# Mutating a nanobody against a Wolbachia RNA methyltransferase

The target is ribosomal RNA large subunit methyltransferase E from Wolbachia pipientis wMel.

Target sequence: MNDQYVQKTSKDGYRSRSAYKLVEMDNKFKLFQEGQKIIDLGASPGGWSQVASQKGANVVALDIKPMNAINGVEFIQCDIINEFEILREKFKDQKFDVILSDMAPESCGLKSLDHIRIMLLCEAALNFAKHFLSHGGTFVVKIFQGESDKDFCNELKKMFKTVKYFKPKSSRSESTEMYLVSLGFIGSKPSI

Starting nanobody, numbered sequentially along the chain: EVQLLESGGGEVQPGGSLRLSCAASGFTLRDHFMSWYRQAPGKQREWVSVIMLFGRTYYAESVKGRFTISRDNAKNTLYLQMSSLRAEDTAVYYCAKVTMRDFNVFEFDFSYWGQGTLVTVKP

The predicted pose of the binder on its target:
Amino acid sequence: MNDQYVQKTSKDGYRSRSAYKLVEMDNKFKLFQEGQKIIDLGASPGGWSQVASQKGANVVALDIKPMNAINGVEFIQCDIINEFEILREKFKDQKFDVILSDMAPESCGLKSLDHIRIMLLCEAALNFAKHFLSHGGTFVVKIFQGESDKDFCNELKKMFKTVKYFKPKSSRSESTEMYLVSLGFIGSKPSI
Amino acid sequence: EVQLLESGGGEVQPGGSLRLSCAASGFTLRDHFMSWYRQAPGKQREWVSVIMLFGRTYYAESVKGRFTISRDNAKNTLYLQMSSLRAEDTAVYYCAKVTMRDFNVFEFDFSYWGQGTLVTVKP
Repeated sequence: MNDQYVQKTSKDGYRSRSAYKLVEMDNKFKLFQEGQKIIDLGASPGGWSQVASQKGANVVALDIKPMNAINGVEFIQCDIINEFEILREKFKDQKFDVILSDMAPESCGLKSLDHIRIMLLCEAALNFAKHFLSHGGTFVVKIFQGESDKDFCNELKKMFKTVKYFKPKSSRSESTEMYLVSLGFIGSKPSI
Repeated sequence: EVQLLESGGGEVQPGGSLRLSCAASGFTLRDHFMSWYRQAPGKQREWVSVIMLFGRTYYAESVKGRFTISRDNAKNTLYLQMSSLRAEDTAVYYCAKVTMRDFNVFEFDFSYWGQGTLVTVKP
């Protein structure tokens, strides 16, 4: 399983095997069209940005970690939680067609803390979608199956026409890793 | 710049209650994850609670059911309501603005901490 995708990753020139998870999702949900504007959250080392850029999208990649340049991809090294005000000002008056997040914490060995950290990343990514996703846009976020994923999915259903769980074939079968693919952004109610 | 100012600490008898406040300036509290920590004399810092962007809250097991984190976005202020206080709750309490680094290791970098407020639970 993992050896197959590691070897294929090197052969195809992808920076990470996670690229094939996004290829699977694009095959199923038709995520990308030429000329789209896309944010890739937690992009380093750049596998997902490569996939999106190869489909003709204009990609803005964000990560706290450094990333080697990719042709056609604008990279901003930043803390998307701590520096949100700066990013909101930078992207004001802009809307994106697709927002992607493959962010996950490194495991610390304490399952309850890992769960909190996972949900924090999911909420940070959704906050980007609420601010910057176009009407009709697509939001893809990594989750881990557990107690809070149903509540998060229900929250997405309030803001999108369609929300689907997706388990990539390239994921390990014992992993609880999944993706929520949310299509047709209808927005959130205006704040008063 | 970013400033966090804790208040509301003091001495209390076992079983008592206190409400801590953390006034934030230099950023909009609504758009950030906010956390409480505490540090007893001679001990390492201990995470207490976090409030998430959309209002979900989480607590350390040692305080679950006794402490409630909340915020008032209009006042840009974070709160910790403490009840059923015990001697082991004696500590300096700090509020913190969560960063991505804290996120990866859950050690909460001190980049954005308040000065702290002392809570003493009498024997």

Nothing here is measured in a lab: every structure and every effect is a computational prediction.

## 1. What does L53I do in CDR2?

The mutant is predicted to bind better and becomes the template, the design that further mutations build on. Like leucine, isoleucine rests against target N127 and hydrogen-bonds through its backbone to target E123. New hydrogen bonds appear in CDR1, from binder T28 to target E85 and from binder D31 to target N127 and H131. The gain may reflect this resettling, since the local contacts do not explain it.

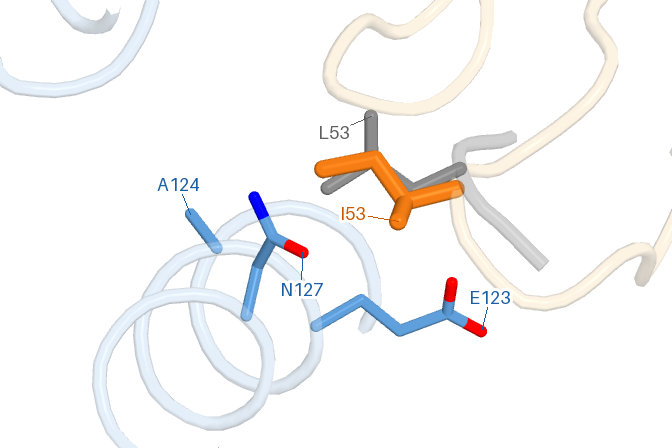
L53I beside target E123, A124 and N127, with the old side chain gray, the new one orange and target residues blue. Throughout, dashed lines are the polar contacts of just the one model drawn; some don't hold up in repeat predictions, and the text doesn't count them.

## 2. How does R56Y fare in CDR2?

It is predicted to be neutral, so the template stays. Arginine's salt bridge to target E123 gives way to a tyrosine that touches target D151 and hydrogen-bonds to its backbone. One polar contact may simply compensate for the other.

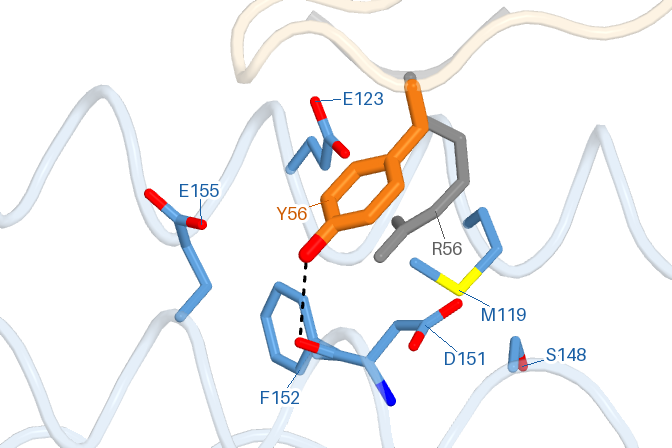
R56Y among target residues including E123, D151 and E155.

## 3. What happens with H32T in CDR1?

Predicted binding is about the same, and the template keeps H32. Histidine lies against target E85 and hydrogen-bonds to it, whereas the smaller threonine finds no steady partner. That bond appears dispensable.

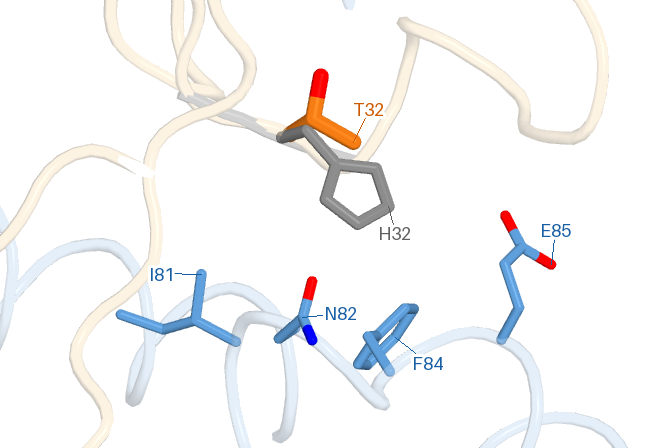
H32T near target I81, N82, F84 and E85.

## 4. What is the effect of F106N in CDR3?

This mutation is predicted to boost binding slightly, and it joins the template. Phenylalanine touches the hydrophobic target residues L113 and I116, while the small, polar asparagine makes no lasting contact. Binder R56 also comes to rest against target D151, but the contacts offer no clear reason for the small gain.

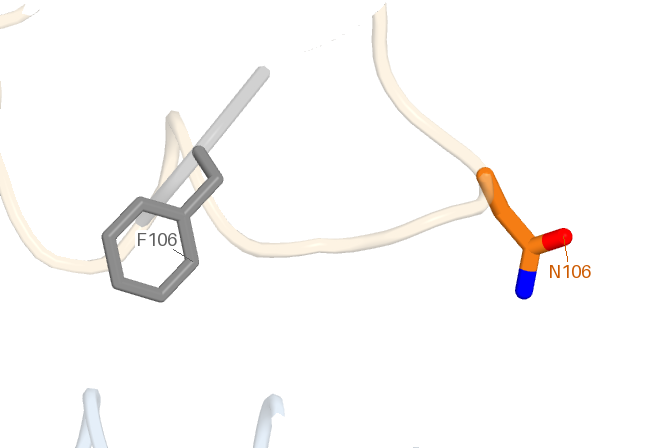
F106N, with the old binder overlaid on the new pose and no target residue close enough to draw.

## 5. What do R30W and M52Y do together?

The pair is predicted to destabilize the complex and is dropped. In CDR1, R30 only grazes target K130, while tryptophan leans on it and adds a backbone hydrogen bond. In CDR2, tyrosine keeps methionine's contacts with target M119, L120 and E123 and bonds to the backbone of target I116.

However, binder T28 loses its bond to target E85, and binder framework residue W47 parts from target I116. The bulky rings may disturb the surrounding fit, though neither can be blamed individually.

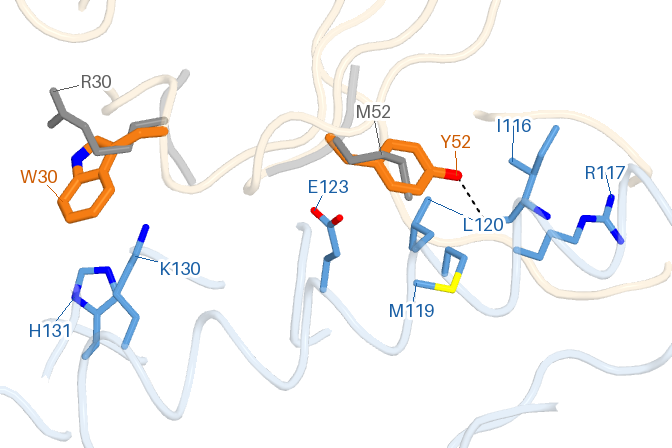
M52Y and R30W with target residues including I116, M119, L120, E123 and K130.

## 6. How do M52L and M100D fare as a pair?

Together they are predicted to stabilize the complex, and both enter the template. Leucine in CDR2 preserves the contacts with target M119, L120 and E123. Aspartate in CDR3 stays against target R117, L120 and L121, gives up target I81 and gains a backbone hydrogen bond to R117.

Its neighbors adjust too: binder T99 moves from target N82 to I81, and binder R101 forms a salt bridge with target D79. A short acidic side chain near the target's positive R117 may seat the loop better, but this round cannot divide the credit between the mutations.

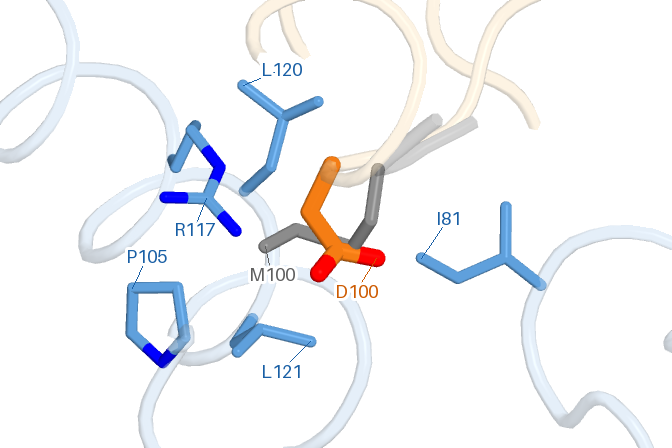
M100D surrounded by target I81, P105, R117, L120 and L121.

## 7. What comes of combining H32R and R56N?

This design is predicted to bind worse, so the template stands. In CDR1, arginine turns histidine's hydrogen bond with target E85 into a salt bridge. In CDR2, asparagine trades a salt bridge with target D151 for a hydrogen bond to target E123. Binder Y58 also loses target H115, and binder D31 loses its bond to target H131. These losses may outweigh the new bridge, though either mutation could be responsible.

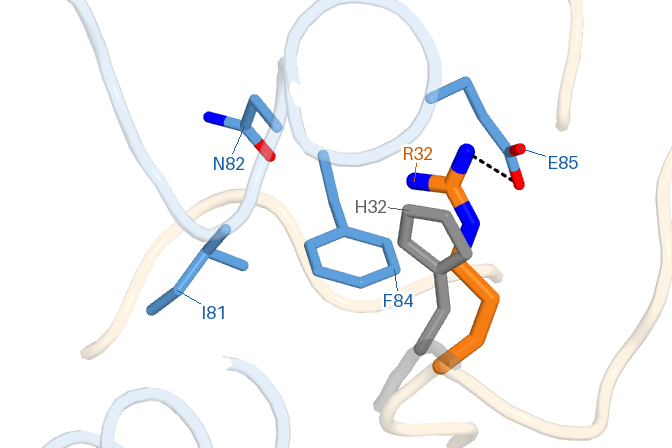
H32R next to target I81, N82, F84 and E85.

## 8. What does H32N do in CDR1?

The predicted effect is neutral, and histidine stays. Asparagine's amide keeps the hydrogen bond to target E85 without the ring's close packing. As with threonine, a smaller polar residue seems adequate here.

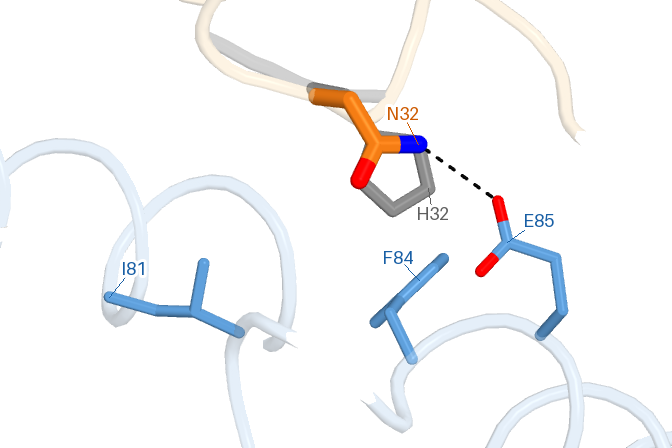
H32N alongside target I81, F84 and E85.

## 9. What about M34L in CDR1?

Predicted binding hardly moves, and the template is unchanged. Neither methionine nor leucine makes steady contact with the target, which probably explains why this conservative hydrophobic swap matters little.

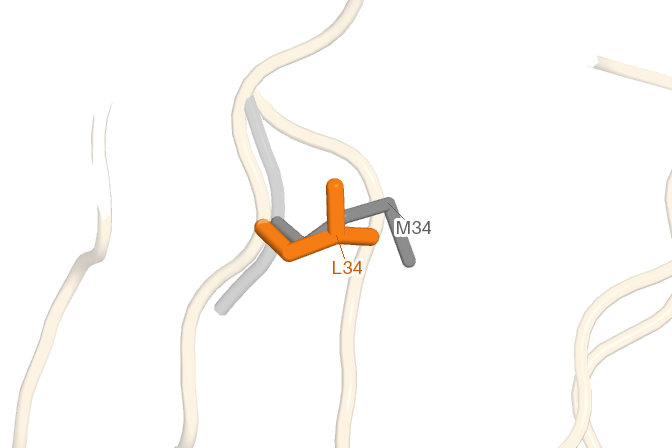
M34L, with no target residue near enough to show.

## 10. How does D100Y play out in CDR3?

It is predicted to be deleterious and is not kept. Tyrosine reaches target I81 and P105 and retains L121, but gives up aspartate's contacts with target R117 and L120, including the backbone hydrogen bond. Binder T99 loses target I81, binder R101 loses target D79, and binder F103 loses target R117. The large ring seems to unseat this stretch of CDR3, and as a lone mutation it shows that position 100 matters to the prediction.

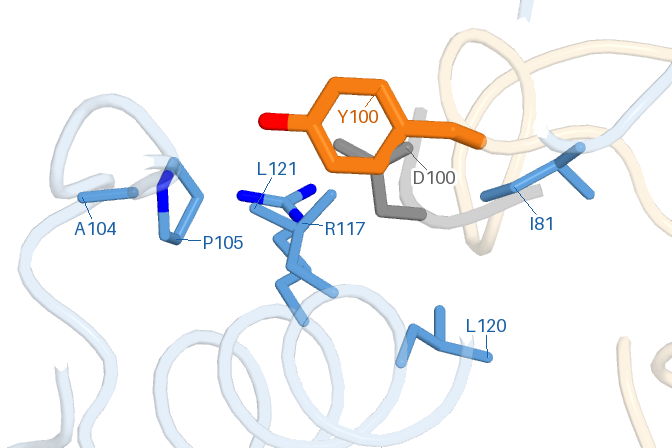
D100Y amid target residues including I81, P105, R117 and L121.

## 11. What follows from T99S in CDR3?

The mutant is predicted to bind about equally well, so threonine remains. Both residues touch target I81, suggesting that threonine's extra methyl group contributes little.

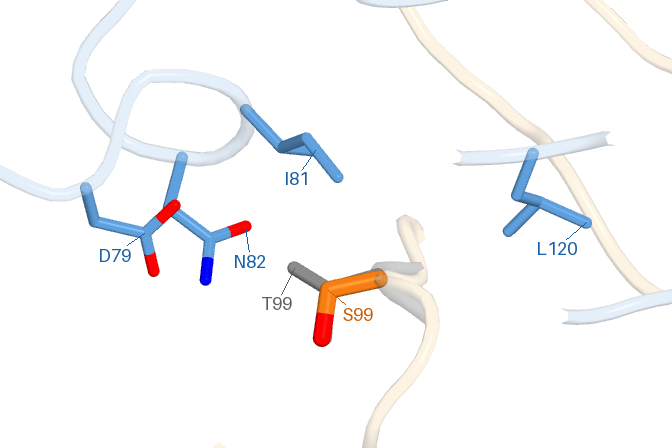
T99S with target D79, I81, N82 and L120.

## 12. What happens when I53L restores the original leucine?

The reversal is predicted to be neutral, and the template keeps isoleucine. Both isomers contact target N127 and make the backbone bond to target E123. The advantage seen in round 1 may therefore depend on the rest of the binder, which has since changed.

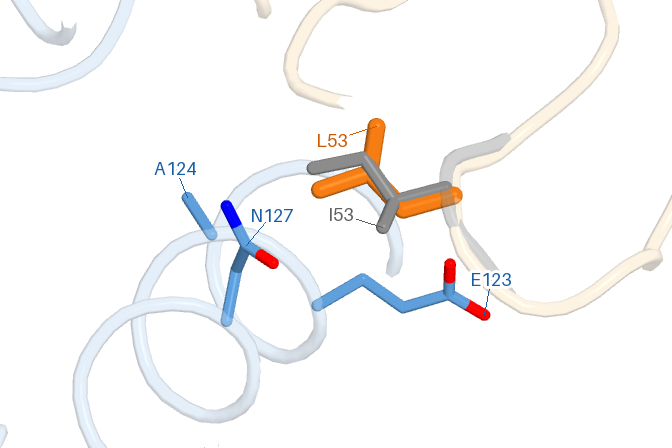
I53L beside target E123, A124 and N127.

## 13. What does N104W do in CDR3?

It leaves predicted binding essentially unchanged and is not adopted. Asparagine only brushes target L113, whereas tryptophan lies against both L113 and R117 on that helix. Meanwhile binder Y58 loses its hold on target H115, which may cancel any benefit.

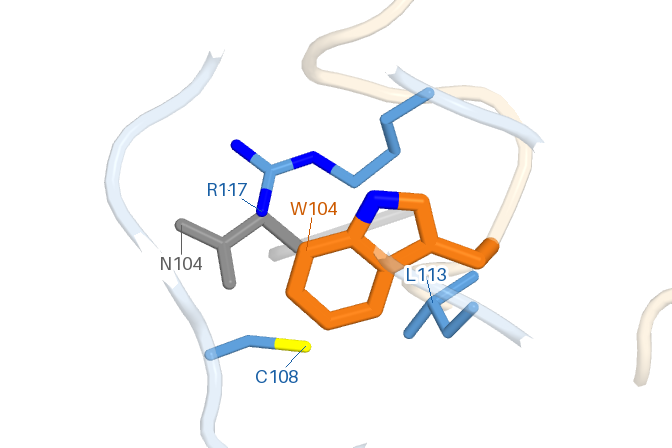
N104W near target C108, L113 and R117, with the old binder overlaid on the new pose.

## 14. How do H32Y and D100L work out together?

They are predicted to diminish binding, and both are discarded. Tyrosine in CDR1 spreads beyond target E85 to N82 and F84, and bonds to the backbone of E85. Leucine in CDR3 touches target I81, L120 and L121 but loses the backbone bond to target R117.

As in round 10, binder R101 separates from target D79 and binder T99 from target I81. That repetition points toward D100L, although H32Y may contribute.

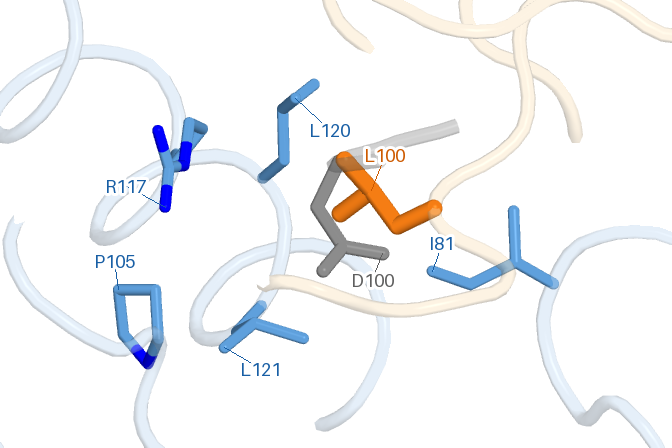
D100L among target I81, P105, R117, L120 and L121.

## 15. What is the effect of D31F in CDR1?

The swap is predicted to be neutral, leaving the template as it is. Aspartate touches target F84, forms a salt bridge with target R88 and hydrogen-bonds to target N127 and H131. Phenylalanine instead nestles against target F84, R88 and H131, so aromatic packing apparently substitutes for the polar network.

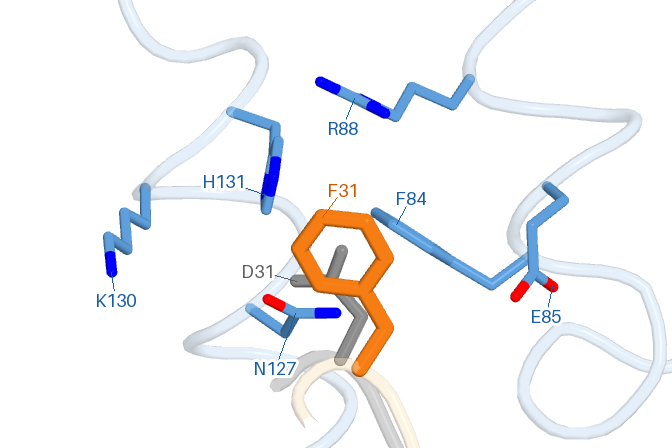
D31F facing target residues including F84, R88, N127 and H131.

## 16. How does N104V fare in CDR3?

The mutant is predicted to bind worse, so asparagine stays. Valine turns a glancing contact with target L113 into packing against target L113 and I116. Yet binder D100 loses its backbone bond to target R117, binder T99 leaves target I81, and binder L52 leaves target L120. Since the larger tryptophan is tolerated, size is an unlikely cause. Valine's branching next to the backbone may instead reshape the loop.

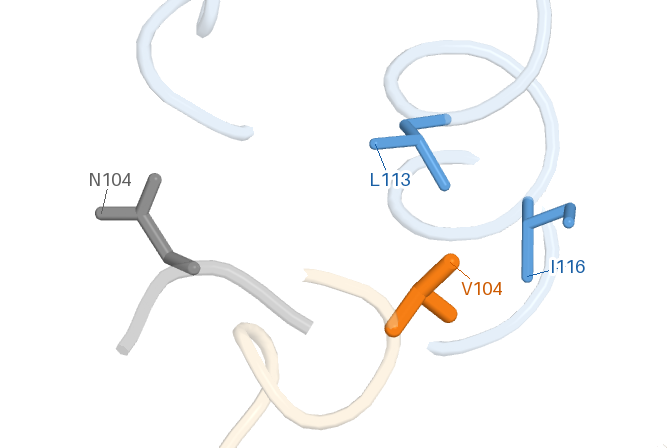
N104V by target L113 and I116, with the old binder overlaid on the new pose.

## What does this target want from a binder?

The best design is the template from round 6, carrying M52L, L53I, M100D and F106N. It is predicted to bind far better than the starting nanobody, and its interface is modelled with confidence.

Final sequence: EVQLLESGGGEVQPGGSLRLSCAASGFTLRDHFMSWYRQAPGKQREWVSVILIFGRTYYAESVKGRFTISRDNAKNTLYLQMSSLRAEDTAVYYCAKVTDRDFNVNEFDFSYWGQGTLVTVKP

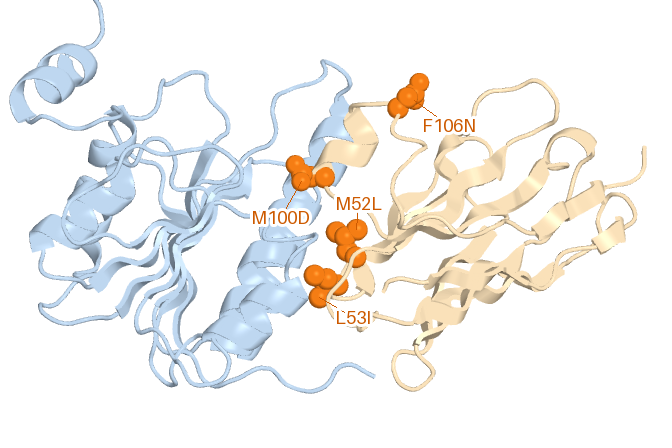
The whole final complex, with the target pale blue, the binder pale orange and side chains that differ from the start as orange spheres.

The predictions favor hydrophobic and aromatic side chains along the target's helical surface from L113 to K130. Binder F33, W47, L52, I53, F54, Y58 and F103 cover it, with backbone bonds from I53 and F54 to target E123. Of these, only positions 52 and 53 are varied, so the case for the others rests on modelled contacts. Leucine suits 52, and either leucine or isoleucine serves at 53 in the final design.

The clearest preference is in CDR3, where aspartate at 100 goes with a backbone bond to target R117, binder T99 against target I81, and a salt bridge from binder R101 to target D79. Asparagine is slightly favored over phenylalanine at 106. Other binder positions are more forgiving: 31 accepts aspartate or phenylalanine, 32 histidine or a small polar residue, 56 arginine or tyrosine, and 99 threonine or serine.

The predictions disfavor tyrosine at binder position 100, probably leucine there too, valine at 104, and the pairs R30W with M52Y and H32R with R56N. Each makes new local contacts while established ones disappear, so the favored binder is one that covers the helix and keeps its neighboring loop contacts intact.